Substitutions in a minibinder against Lentzea carbonic anhydrase

Target, carbonic anhydrase from Lentzea: MQRLLDGNKRLLSSQTLHTQTLDQIRRHATGQSPYAQVFGCADSRVPVEAIFDEDFGDVFVTRTAGNVLSEPTIGTIEYGVVALNTPLIMVLGHQSCGAVKAAVEAAKDPAKTPQGALGALVSALVPAAQQVADRGGDVYAAALEAHIRATVATLQGNPVLAGRITDGRLRVVGASYDLATAKVTVY

Starting binder: DIRKEIRHIILRIQLVIRSIVRIIRQSQKNEQTAAEIIRQLRQEGDNEENRREIQGVREAMRRLDRNTAERVAELIRVIIRLLRKLIRLLRELA

Structure prediction before any mutation:
Amino acid sequence: MQRLLDGNKRLLSSQTLHTQTLDQIRRHATGQSPYAQVFGCADSRVPVEAIFDEDFGDVFVTRTAGNVLSEPTIGTIEYGVVALNTPLIMVLGHQSCGAVKAAVEAAKDPAKTPQGALGALVSALVPAAQQVADRGGDVYAAALEAHIRATVATLQGNPVLAGRITDGRLRVVGASYDLATAKVTVY
Amino acid sequence: DIRKEIRHIILRIQLVIRSIVRIIRQSQKNEQTAAEIIRQLRQEGDNEENRREIQGVREAMRRLDRNTAERVAELIRVIIRLLRKLIRLLRELA
């Protein structure tokens, strides 16, 4: 975890180390050995490697709109643990997430639930939004935090991962990224 | 106005119930996977390593059960708040 946070600190101070070169790409052609996984949002403003100032091959990344787990994304996260031995999973949300906002609106007014697979994606976020929908204050920030914490708990209860978590070989953490400041804050 | 609010609250309650069912189904799926893992470890043999792995999976499932219960309890509290609002609106309509 500290290595990820140190990379974000370099970004915050404009002291990033990594550029993208063909030699860096070629260096990883025969394999990968990432030191961590990040499960982020698909939002175009949240590129995981840039946020943490990481090079090719340093982190294993899964992204979905609103950090929504599905069978393929769970399988991808399991692969990073079982096949690549990553000792850390960070579930990284961000403020002003469009999917979280849609879930809050659907929790208040079910008729606003989108059609199709987009509706299924929003519905996965709705339980967290329902917990906070009638609160005062920043309901979107509260819904985001509730969703990220629930996602961490879901991964901690995943039976494929659970033995490693119990033994201390794997850690699952939740965090948020601030689009305005570029700061990552761990929950 | 009041009748629209009543229909709206009913739809919200229905959606919370669907969320509870979704959470329980997710928990049941993980329990099925846990049972498969335990079955496979037992087929590989009765040794200390496999017994320790089985215990680890069982401990993880107890964590899942607690987390699921907590999430369901929160949503039940949401239903109770919505039911109180519904009762108030029904009294105003009468």

Every structure and binding outcome here comes from computation, not experiment.

1. L75I changes a helix 2 leucine of the starting binder that grazes target P127, Q130 and Q131. Owing to this substitution, the predicted complex weakens. I75 rests against P127 and Q131, but binder R12 loses its salt bridge to target D134, which pairs with binder R81 instead. The β-branched side chain may shift how the helices sit.

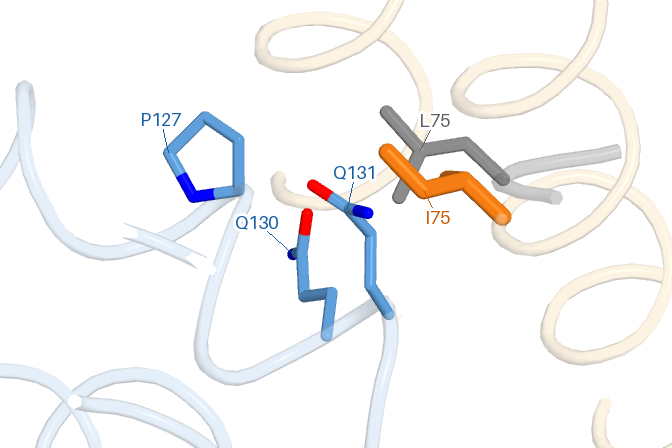
L75I near target P127, Q130 and Q131, with the old side chain gray, the new one orange and target residues blue. Only one of the repeated predictions is pictured each time, with dashes for its possible hydrogen bonds; the text follows the consensus of the predictions, so the two can differ.

2. L15R and I37Y replace helix 1 residues that touch target P110 and V126, and P159 and V160, respectively. Carrying both, the binder is predicted to bind more weakly than the running best, still the starting design. R15 hydrogen-bonds to target T113 and S123 but leaves P110, while Y37 keeps only P159. Lost nonpolar contact at either site could be responsible.

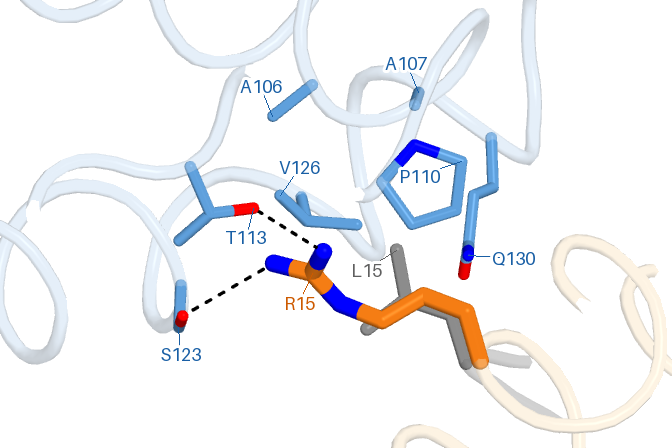
L15R with target P110, T113, S123 and V126.

3. R12Q and S19L alter two polar contacts. Binder R12 hydrogen-bonds to the target's A107 backbone, lies against K108 and P110 and pairs with D134; binder S19 touches target P127 and hydrogen-bonds to Q130. Judged against the running best, this variant's modelled hold is far looser. No reliable pose emerges, so lost hydrogen bonding is only a possible cause.

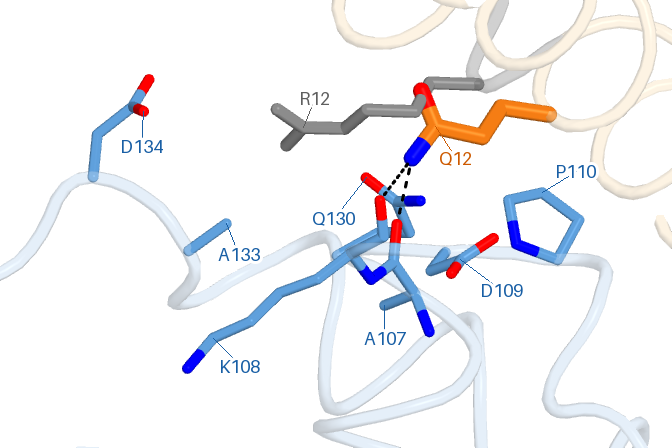
R12Q with target A107, K108, P110 and D134.

4. R12K shortens that same arginine, and A34K enlarges an alanine touching target P159. If both are introduced, binding is expected to weaken. K34 still meets P159, and K12 retains target K108 and P110 but bonds to neither A107 nor D134. Lysine may lack the reach and hydrogen-bonding geometry of arginine, although A34K could also contribute.

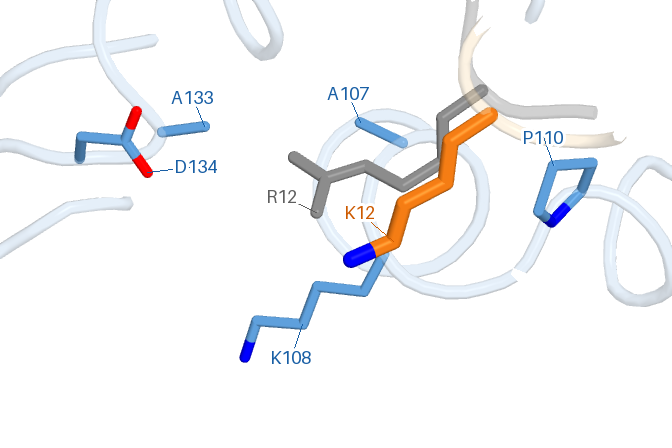
R12K with target A107, K108, P110 and D134.

5. R22V and V78Y change residues that skim target S123 and A124, and Q130 and Q131, respectively. The predicted effect on binding: essentially none. V22 makes no lasting contact, while Y78 lies across target Q130, A133 and D134. Binder H8 loses its hydrogen bond to the target's K108 backbone and binder R12 its salt bridge, so gains and losses may cancel.

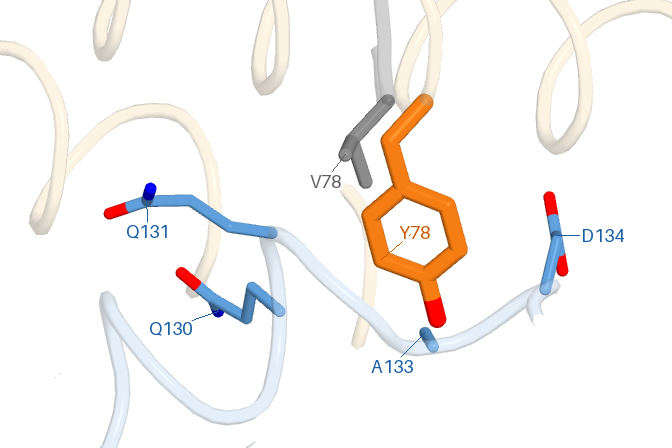
V78Y with target Q130, Q131, A133 and D134.

6. V57I enlarges a helix 2 valine that just reaches target P159. With this substitution, the modelled complex strengthens, and the variant becomes the running best. I57 only brushes target P159 and A162, which hardly explains the gain. A subtle repositioning may: binder M61 gains target G157, binder L75 gains target Q130, and binder R81 takes over the D134 salt bridge from R12, although binder L11 and R63 lose contacts.

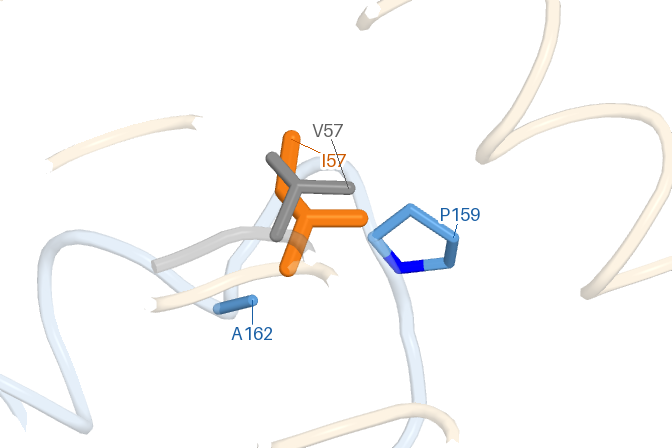
V57I with target P159 and A162.

7. L64Y replaces a helix 2 leucine in faint contact with target G157. Carrying it, the binder forms a predicted interaction that matches that of the running best. The ring covers target A153, T154 and G157, but binder E53 now sits near target D167. Repulsion between those acids may offset the extra packing, and L64 stays.

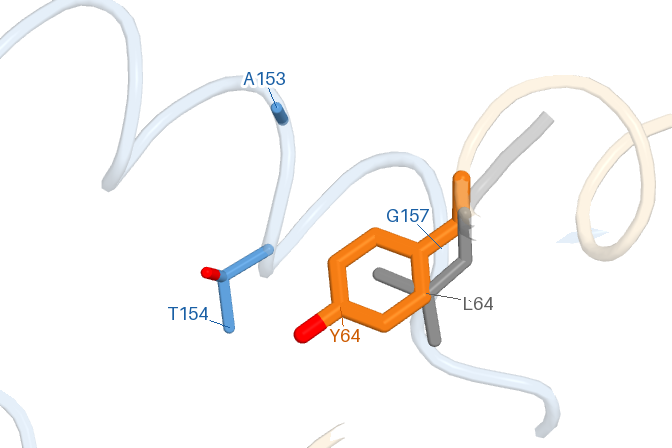
L64Y with target A153, T154 and G157.

8. E74A trims a helix 2 glutamate that now only grazes target Q131. Against the running best, the computed hold is neither firmer nor looser. Alanine grazes Q131 too, suggesting that the carboxylate contributes little in this design.

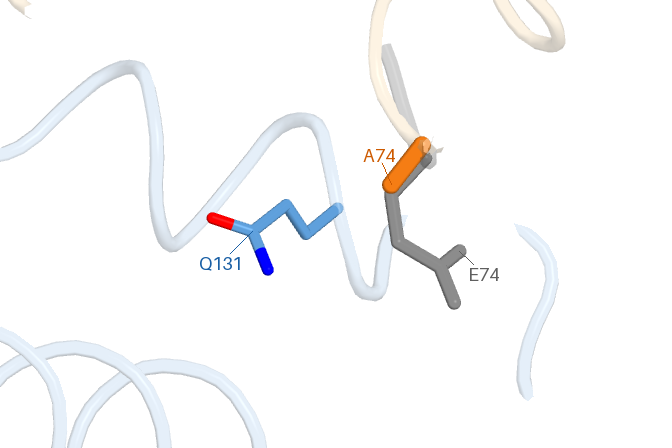
E74A with target Q131.

9. E59R reverses the charge of a helix 2 residue at the edge of target T166. If it is introduced, binding is expected to stay about the same. R59 leans on T166 and binder L11 regains target P110, but these contacts apparently add too little to matter.

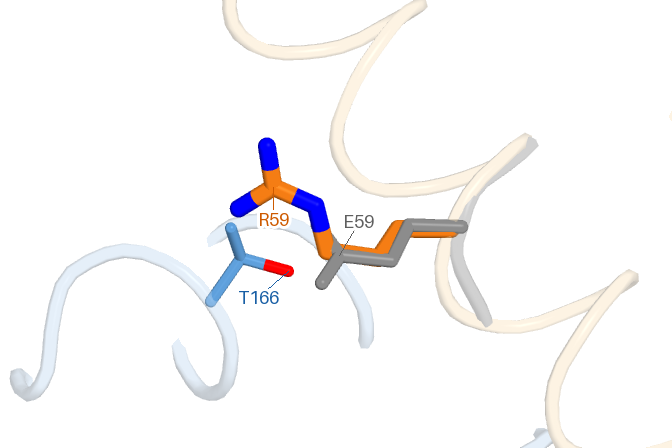
E59R with target T166.

10. R12Y replaces an arginine now resting only on target P110, and E59N changes the glutamate near target T166. The computed verdict: strongly unfavorable. The binder cannot be placed with confidence. Since position 59 tolerates arginine and every variant replacing R12 fares worse, R12Y is the likelier cause, though it is never tested alone.

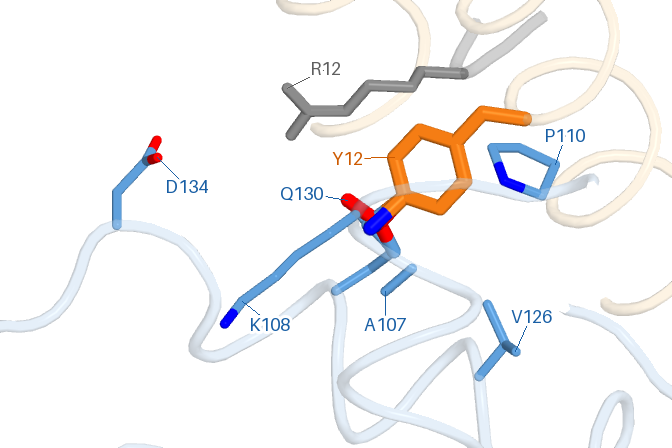
R12Y with target A107, P110, Q130 and D134.

11. E74Q turns the glutamate skimming target Q131 into an amide. Owing to this substitution, the predicted complex weakens sharply. Q74 nevertheless hydrogen-bonds to Q131. The contacts do not explain the drop, and neither does simple loss of charge, because alanine is tolerated here.

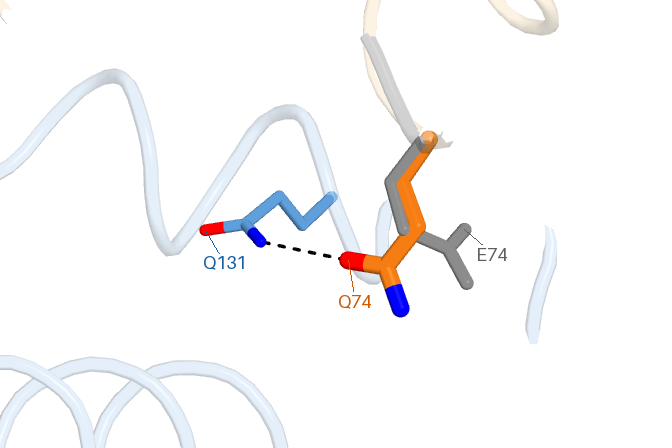
E74Q with target Q131.

12. L15Q puts an amide where leucine lies against target P110 and V126. Carrying it, the binder forms a stronger predicted interaction than the running best, so L15Q is kept alongside V57I. Q15 preserves both contacts and adds hydrogen bonds to the target's A106 backbone and Q130, while binder L11 returns to P110. Glutamine seems to satisfy polar groups without sacrificing packing, unlike the arginine in variant 2.

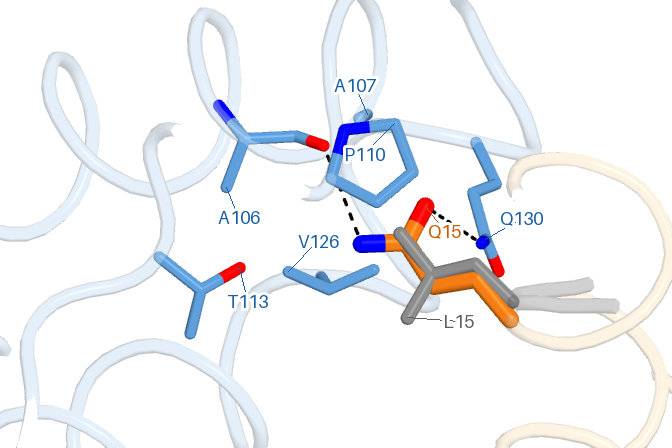
L15Q with target A106, P110, V126 and Q130.

13. R22M replaces an arginine now touching target S123 and hydrogen-bonding to its backbone; T33R replaces a threonine against target P159. Judged against the running best, the modelled hold is firmer, and both helix 1 substitutions carry forward. M22 settles on target A124 and P127, nonpolar surface that valine may have been too short to reach. R33 keeps P159 and adds a salt bridge to target E71. Either or both could supply the gain.

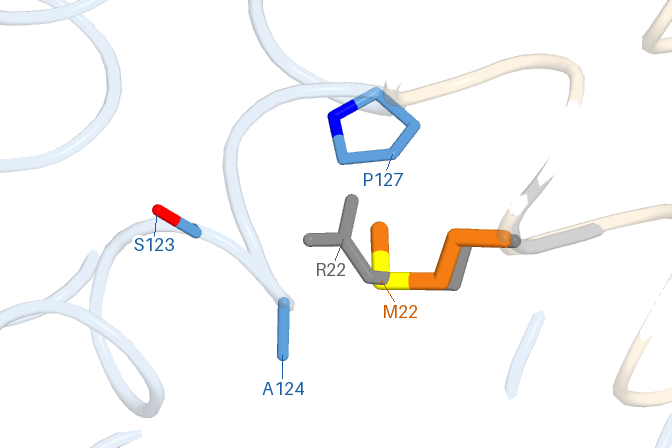
R22M with target S123, A124 and P127.

14. M61L changes a methionine lying on target G157 and P159, and E74K a glutamate now hydrogen-bonded to target Q131. If both are introduced, predicted binding stays about level. L61 has no persistent contact, and K74 touches Q131 without the hydrogen bond. Binder I37 loses target V160, but binder A60 picks up G157, perhaps compensating.

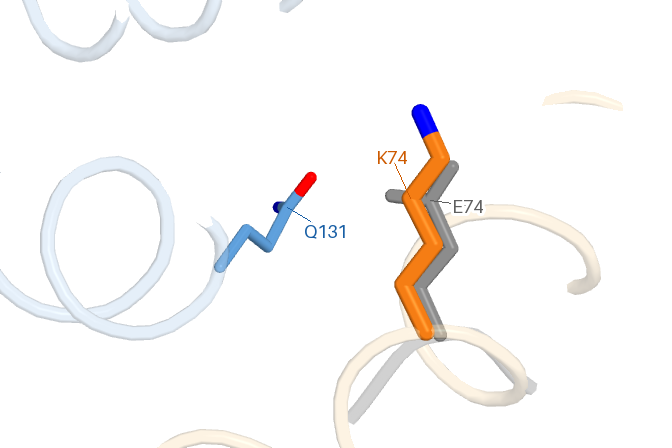
E74K with target Q131.

15. E36Q neutralizes a helix 1 glutamate with no stable target contact. The modelled effect on binding: nothing appreciable. Q36 also stays clear of the target, which probably explains the indifference.

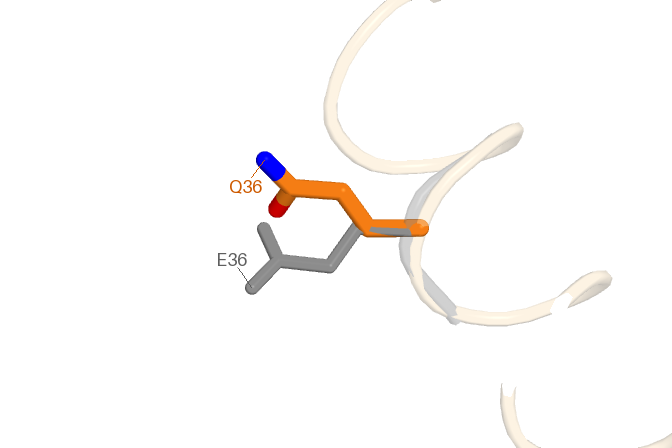
E36Q, with no target residue close enough to draw.

16. N30H replaces a helix 1 asparagine loosely adjoining target T154, G157, N158 and P159. With this substitution, the complex is predicted to hold much as before. H30 sits against N158 and P159, apparently to little benefit, and is not adopted.

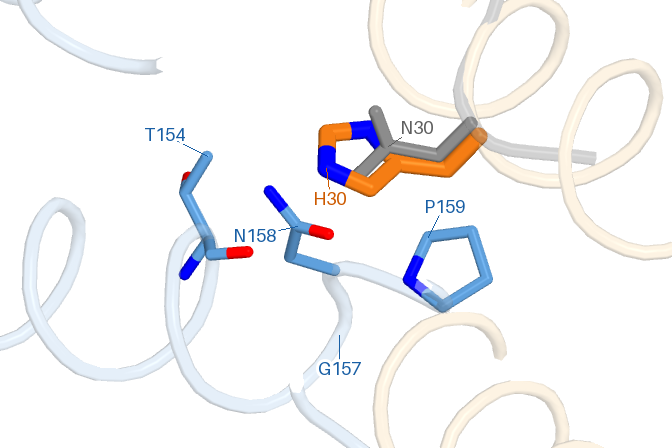
N30H with target T154, G157, N158 and P159.

The best design carries L15Q, R22M, T33R and V57I, has a confidently modelled interface, and is predicted to bind far better than the start: DIRKEIRHIILRIQQVIRSIVMIIRQSQKNEQRAAEIIRQLRQEGDNEENRREIQGIREAMRRLDRNTAERVAELIRVIIRLLRKLIRLLRELA

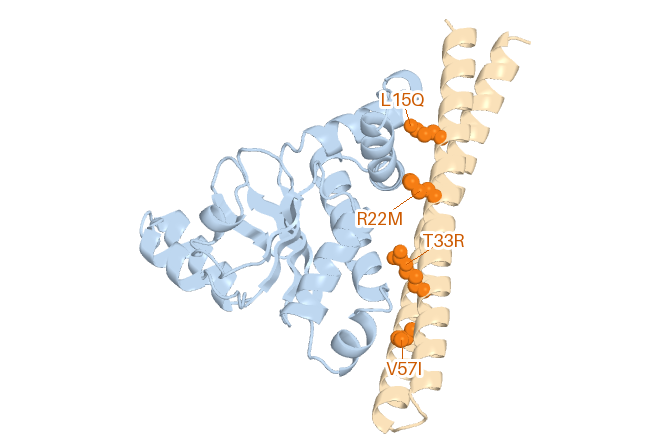
The final complex, with the target pale blue, the binder pale orange and side chains that differ from the start as orange spheres.

The predictions favor a binder that covers the target's prolines while satisfying nearby polar groups. Around target P110, that means binder L11, R12 and a glutamine at 15 that both packs and hydrogen-bonds. Around target P127, it means binder S19, which also bonds to target Q130, with nonpolar M22 and I23. Target P159 takes binder R33, A34, I37 and M61, with isoleucine preferred over valine at nearby 57. Positive side chains meet the target's acids: binder K29 and R33 pair with E71, and binder R81 with D134.

The predictions disfavor isoleucine at binder position 75, glutamine at 74, the L15R and I37Y pair, and every tested combination that removes R12. Larger side chains at binder positions 30, 59 and 64 add contact without improving predicted binding, so extra contact alone is a poor guide on this target.